The target, a Roadblock/LAMTOR2 domain-containing protein, had this sequence: MSSKTEMLNELLLDLSRASQGNVEASAVISKSQGLTICSHYPEGTDENLVPDEDVIAGRSTQIQEATRKVFKQLKRGPLVRMLIEGETGYVIICDAGADAILAVLTTKRANIGYMFFMMTRIAKRIEKVLS

The starting binder was a nanobody of 122 residues: EVQLVESGGRLVRTGGSLRLSCAASGRTISDYNLGWFRQAPGKEREVVAAILSKGGRTWHADFVKGRFTISRDNAKNTVYLQMNSLKPEDTAVYYCAAMKEGAVLISLVDYWGQGTQVTVSS

Structure prediction before any mutation:
Amino acid sequence: MSSKTEMLNELLLDLSRASQGNVEASAVISKSQGLTICSHYPEGTDENLVPDEDVIAGRSTQIQEATRKVFKQLKRGPLVRMLIEGETGYVIICDAGADAILAVLTTKRANIGYMFFMMTRIAKRIEKVLS
Amino acid sequence: EVQLVESGGRLVRTGGSLRLSCAASGRTISDYNLGWFRQAPGKEREVVAAILSKGGRTWHADFVKGRFTISRDNAKNTVYLQMNSLKPEDTAVYYCAAMKEGAVLISLVDYWGQGTQVTVSS
């Protein structure tokens, strides 16, 4: 149903707007397929500085799966979210329902606490659209 | 606007092989991501395999990996599912599906076929 994809695109746009320009790319990804459901690249995004959606989908699913296995062995409970700090920005990954992942690439200036809050709310809305 | 018609479902013995076809009409399927889903009695419909419009990249669910292969023939406007080493657990109605973009998920499907019954006897 193409209208669900439009709803997901609106949610990613909302997240980008809420970030005050600090989201560089975001995607909703099928966990089981490792494929992009939809992605958003805000206007003015430098294509040389952000990866293609396929890279985001493949690497996000790969690292989340590995981290879940680690958390199971370290007995830290279910994985809630990942915050990965790079030299030039963050990668934030969380579930958006049973088979969806929300992945966001941000600048170093992003307000991480606010990003966590907004991503939690957006992820719940994504789950509803996909259910 | 796009009509999908599955064929090839029948009764086969455990270990047997079967090829399902899905013919599309109304529009060419070359720009669509395509998939096969199945629904066993009393169970929810689940994705079996997917093939993307770009690059021809395929994906298969773990429970069929190595046994089933999805393919497409854009010239014939048809998608296929080759099913080998069939098990009784593969018994289900198999559905062809098409969508414009994104992962091949039940909630994102734009067009469904009517389904074809596959029954695997012991």

Residues are numbered sequentially along each chain, not by an antibody scheme. The site centered on target strand residues S30, L35, T36 and I37 and loop residues S32 and Q33, bordered by helical residues including K4, T5, E6, E53, D54 and L130. The nanobody met it with CDR2 and CDR3. From CDR2, L52 and W59 lay against the target and R57 formed a salt bridge. From CDR3, A103 and V104 made hydrogen bonds through their backbones, L105 and L108 supplied nonpolar contacts, and S107 and D110 bonded to the target's backbone.

All structures here were modeled, so every effect on binding is a prediction rather than a measurement. Each variant was built on the best design so far, called the working design.

The first variant carried G102F in CDR3, where the glycine had only grazed target T36 and I37. This variant was predicted to be a weaker binder than the working design and was dropped. It had no reliable bound pose. Glycine fits where other residues cannot, so a phenyl ring may have kept the loop from approaching the target strand.

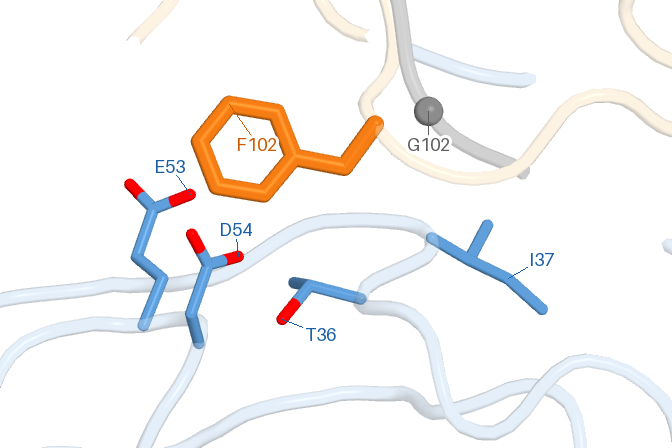
G102F is shown with target T36, I37, E53 and D54, with the old residue in gray, the new side chain in orange and target residues in blue. Throughout, dashed lines are the polar contacts of just the one model drawn; the text follows the consensus of the predictions, so the two can differ.

L52D, R57S and S107R were made together. Binder L52 had rested on target L35, R57 had paired with target D54, and S107 had bonded to the backbone of target L130. Per the model, the combination probably lowered affinity, and it was discarded. Its placement on the target was uncertain. Removing a positive charge and adding a negative one near target D54 could have been unfavorable, but no single mutation could be blamed.

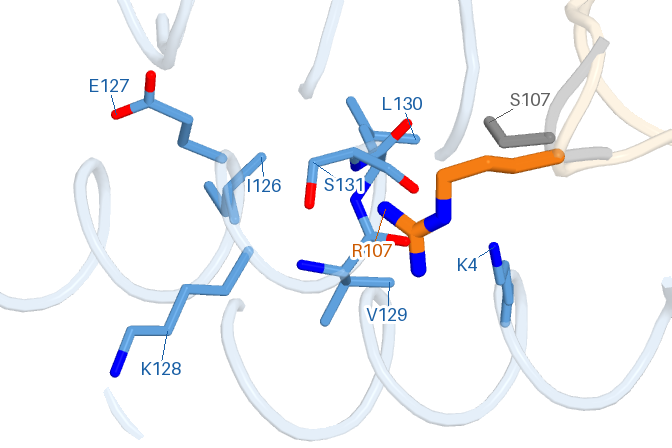
S107R, laid onto the earlier design's pose, is shown with target K4 and I126 through S131.

Another variant combined W59S, V104Y and S107Y. Binder W59 had bonded to the backbone of target S32 and leaned on Q33, the V104 backbone had bonded to that same glutamine, and S107 to the backbone of target L130. Under these mutations, predicted binding was worse, and the starting design stayed. No dependable complex emerged. Losing the tryptophan ring, crowding by the tyrosines, or both may have been responsible.

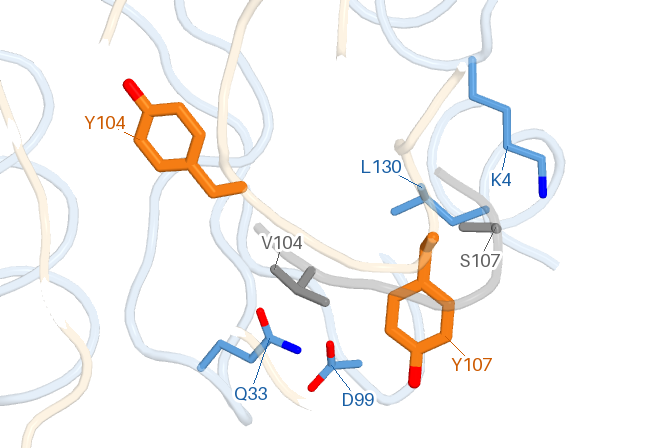
S107Y and V104Y are shown with target K4, Q33, D99 and L130.

R57L changed only the CDR2 arginine that formed the salt bridge with target D54. There was reason to expect that it made binding weaker, so arginine was retained. The variant could not be positioned with confidence. Leucine offers a hydrocarbon surface but cannot pair with a carboxylate, which suggested that the charge or reach of arginine mattered.

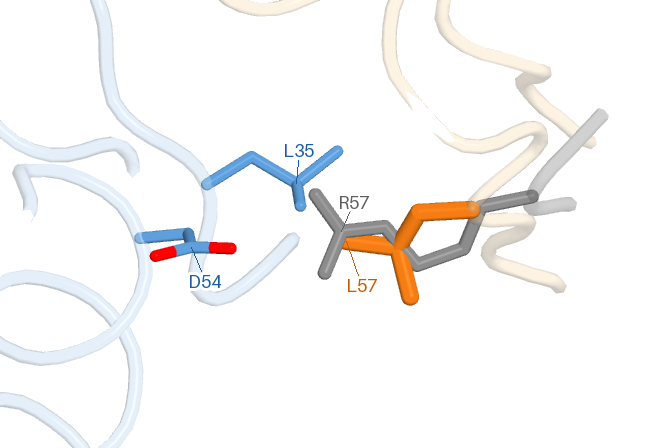
R57L is shown beside target L35 and D54.

G102I returned to the glycine lying lightly against target T36 and I37. The modeled result was likely a poorer binder than the working design, and it was set aside, again without a trustworthy pose. Isoleucine branches close to the backbone and restricts its shape, so the cost could have come from either bulk or lost flexibility.

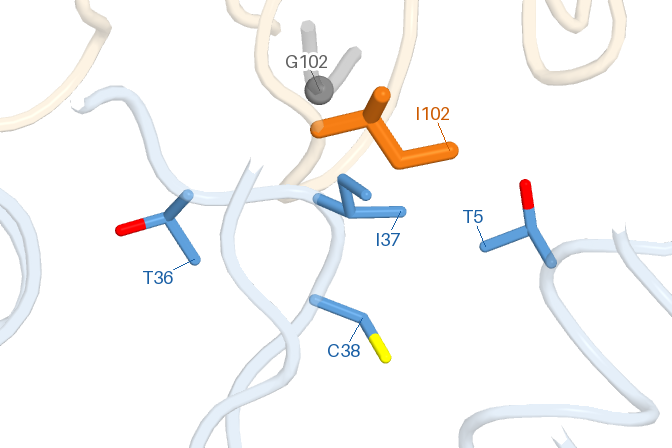
G102I is shown with target T5, T36, I37 and C38.

E101K reversed the charge of a CDR3 residue that had only brushed target T5. With this mutation, the binder was expected to bind about as before, and the working design did not change. The lysine found no lasting partner, and binder L105 lost its contact with target S30. Apparently neither long, charged side chain had an advantage here.

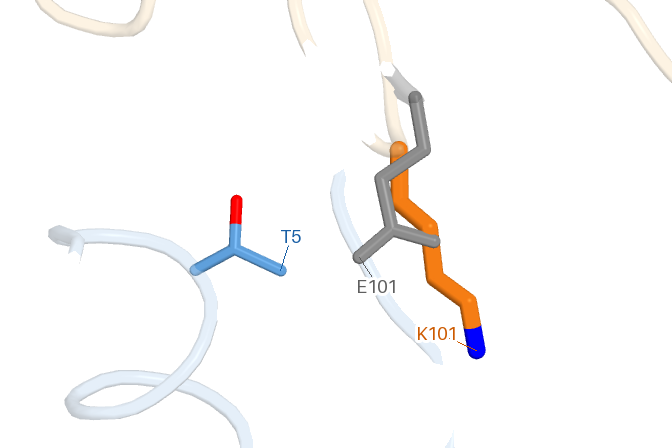
E101K is shown near target T5.

R57H, G102L and L105T came as a set. Binder R57 had paired with target D54, G102 had skimmed target T36 and I37, and L105 had sat against target S30 and I37. This variant was computed to be a weaker binder than the working design and was not kept. Its bound arrangement was unresolved. The result agreed with the single mutations at 57 and 102, but revealed nothing separate about L105T.

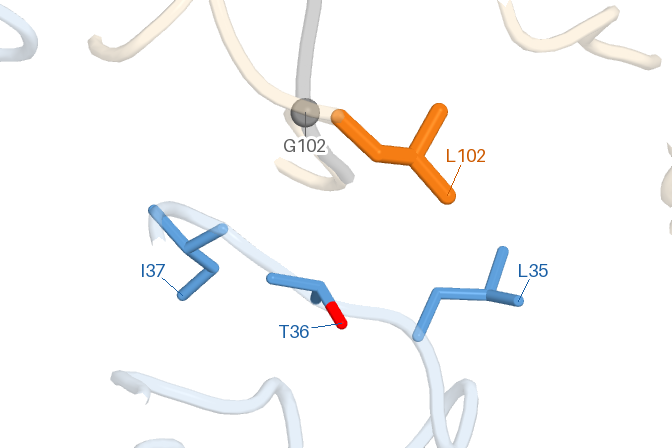
G102L is shown with target L35, T36 and I37.

E101S put a short polar side chain in place of the glutamate that scarcely reached target T5. Per the model, it probably boosted affinity, and this variant became the working design. Binder S101 nestled against target I37 and hydrogen-bonded to its backbone, while neighboring G102 gained backbone-to-backbone bonds with target T36 and I37. Binder W59 took over from L52 in contacting target L35, and binder L105 left target S30. A small hydroxyl-bearing residue seemed to let CDR3 settle along the target strand in a way that glutamate and lysine had not.

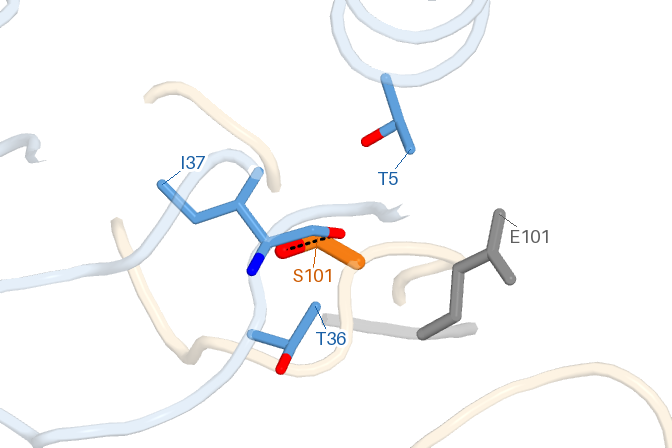
E101S is shown with target T5, T36 and I37.

M99A, V104I and I106L were then added in CDR3. Neither M99 nor I106 had held a consistent target contact, while V104 had bonded through its backbone to target Q33. Under these mutations, modeled binding was better, and all three were carried forward. Binder I104 kept the backbone bond, A99 and L106 still had no regular partner, and R57 gained contact with target L35. The contacts explained little, though a subtle change in loop shape was possible.

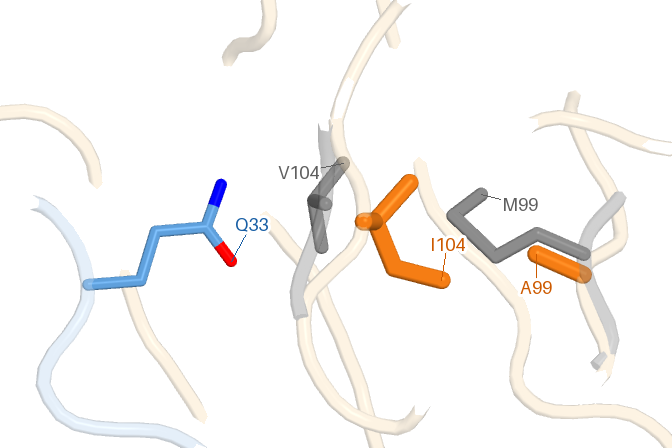
V104I and M99A are shown with target Q33.

L52Y replaced a CDR2 leucine that by now made only glancing contact with target D54. There was reason to expect weaker binding, and the mutation was rejected. The tyrosine lay on target L35, binder R57 lost its own contact there, and binder S107 regained its bond to the backbone of target L130. The ring may have competed with the arginine while offering no complementary charge to the nearby acids.

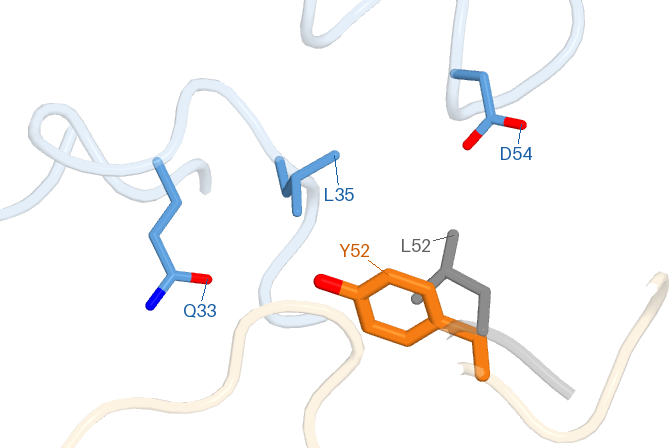
L52Y is shown with target Q33, L35 and D54.

L52K exchanged the same leucine, at the edge of target D54, for lysine. The prediction was a likely better binder, which became the working design. Binder K52 formed salt bridges with target E53 and D54, and binder A103 gained contact with target Q33. A flexible, positively charged side chain probably suited this acidic patch, consistent with the poorer showing of tyrosine and of the combination containing aspartate.

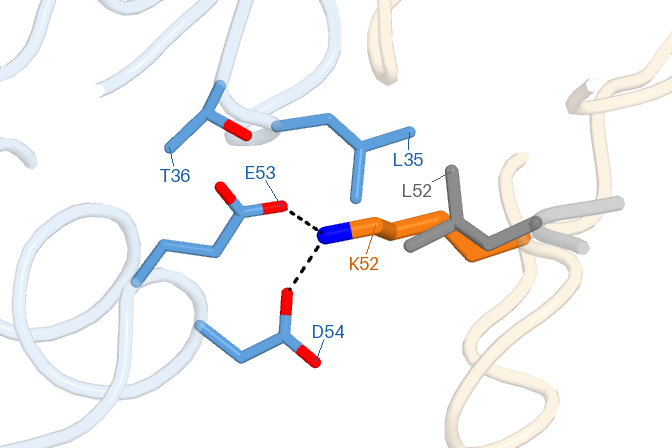
L52K is shown with target L35, T36, E53 and D54.

A103I, I104D and S107D altered CDR3 together. Binder A103 had fitted against target Q33 and L35 and paired backbones with target T36. The I104 backbone had bonded to target Q33, and S107 had just reached target K4. With these mutations, the binder was predicted to bind far less avidly, and none was kept. No credible pose remained. Crowding at 103 or the cost of stripping water from the new carboxylates might have contributed, but the effects could not be separated.

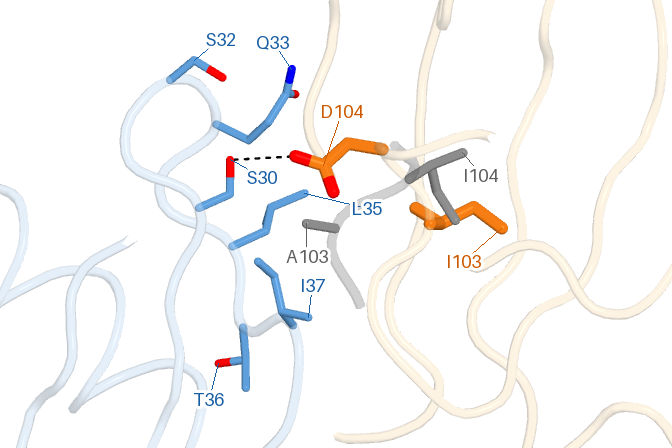
A103I and I104D are shown with target S30, S32, Q33, L35, T36 and I37.

W59Y swapped aromatic residues in CDR2, where tryptophan had bonded to the backbone of target S32 and rested on Q33. This variant was about the same as the working design in predicted binding, so tryptophan stayed. Tyrosine preserved the contact with target Q33 but not the hydrogen bond, suggesting that the aromatic surface mattered more than that bond.

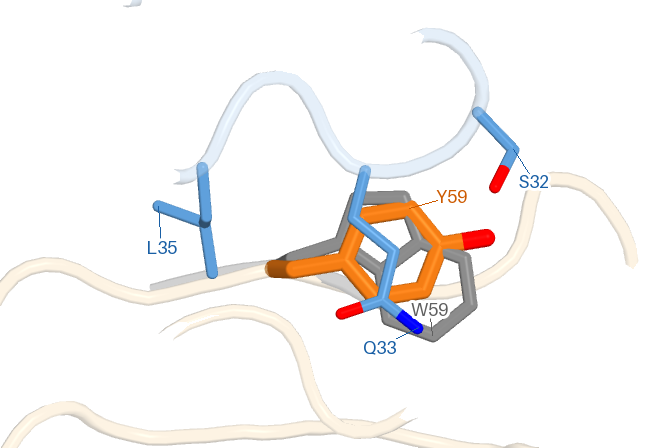
W59Y is shown with target S32, Q33 and L35.

S101A removed the hydroxyl from the serine that touched target I37 and bonded to its backbone. Per the model, this probably lowered affinity, and serine was retained. Alanine lost those interactions and instead bonded through its backbone to target T5, while binder A103 traded contact with target Q33 for I37. Small size alone therefore seemed insufficient at 101, and the hydroxyl probably helped to seat the loop.

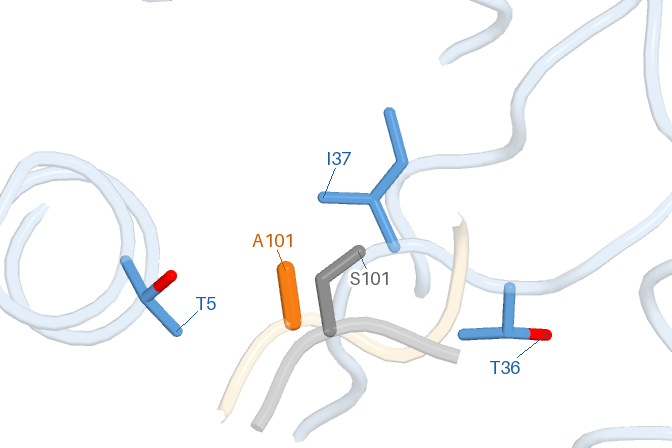
S101A is shown with target T5, T36 and I37.

T58I and S107P were introduced as a pair. Binder T58, in CDR2, had no persistent target contact, and S107, in CDR3, only grazed target K4. Under this pair, computed binding was better, and both entered the working design. I58 likewise had no stable partner, P107 lightly touched target K4 and L130, and the backbone of binder S101 gained a bond to target T5. Proline may have stiffened CDR3 in a useful shape, but the contacts did not establish this, and neither mutation was tested alone.

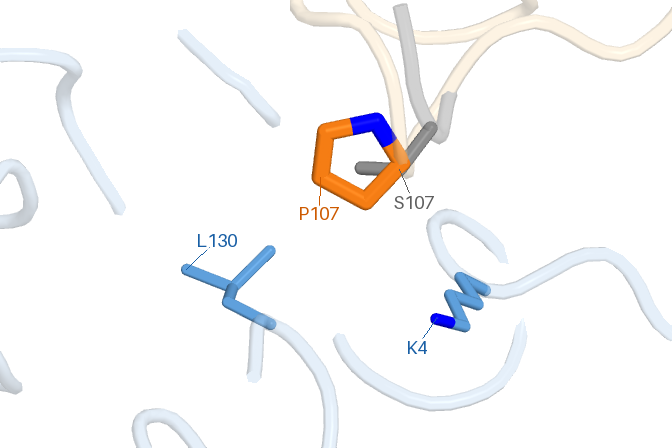
S107P is shown with target K4 and L130.

L105N placed an amide in CDR3 where leucine now lay against target Q33. There was reason to expect that it made binding much weaker, and leucine stayed. Asparagine hydrogen-bonded to target Q33, and binder K52 added close contact with target D54, but binder S101 lost its bond to target T5 and binder L108 its contact with target K4. A new hydrogen bond must displace bonds to water, and this one apparently could not repay the loss of nonpolar packing.

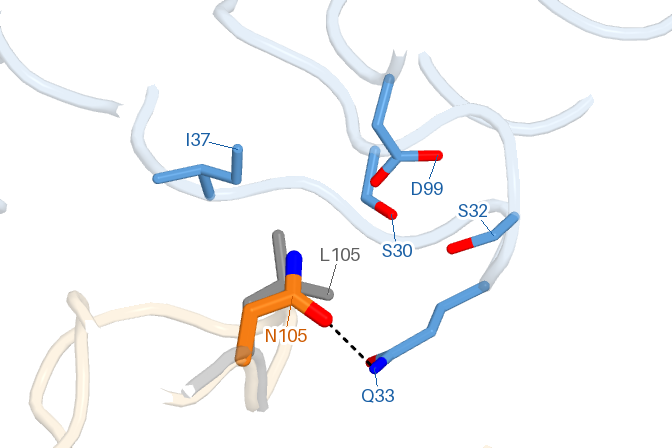
L105N is shown with target S30, S32, Q33, I37 and D99.

The best design overall carried L52K, T58I, M99A, E101S, V104I, I106L and S107P. It had a confidently modeled interface and was predicted to bind far better than the starting nanobody.

Its sequence was: EVQLVESGGRLVRTGGSLRLSCAASGRTISDYNLGWFRQAPGKEREVVAAIKSKGGRIWHADFVKGRFTISRDNAKNTVYLQMNSLKPEDTAVYYCAAAKSGAILLPLVDYWGQGTQVTVSS

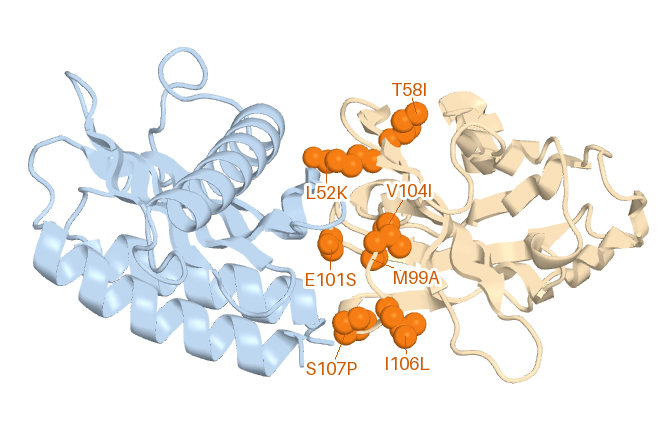
The whole final complex is shown with the target in pale blue, the binder in pale orange and side chains that differ from the start as orange spheres.

Taken together, the predictions favored positive charge in CDR2, with K52 facing target E53 and D54 and R57 paired with target D54. An aromatic residue at binder position 59, either tryptophan or tyrosine, covered target Q33. In CDR3 they favored a compact stretch of S101, G102 and A103, which in the final complex placed serine against target T5 and I37 and paired the loop's backbone with target T36. Around it, binder K100 formed a salt bridge with target E6, the I104 backbone and the L105 side chain engaged target Q33, and L108 lay against target K4, I37 and L130, although positions 100 and 108 were never varied. The mutations at 58, 99, 104, 106 and 107 were supported only in groups.

The predictions argued against bulk at binder position 102, tyrosine at 52, loss of the arginine at 57 or the hydroxyl at 101, and especially asparagine in place of the nonpolar leucine at 105. Enlarging 103 while adding acids at 104 and 107 was also strongly disfavored.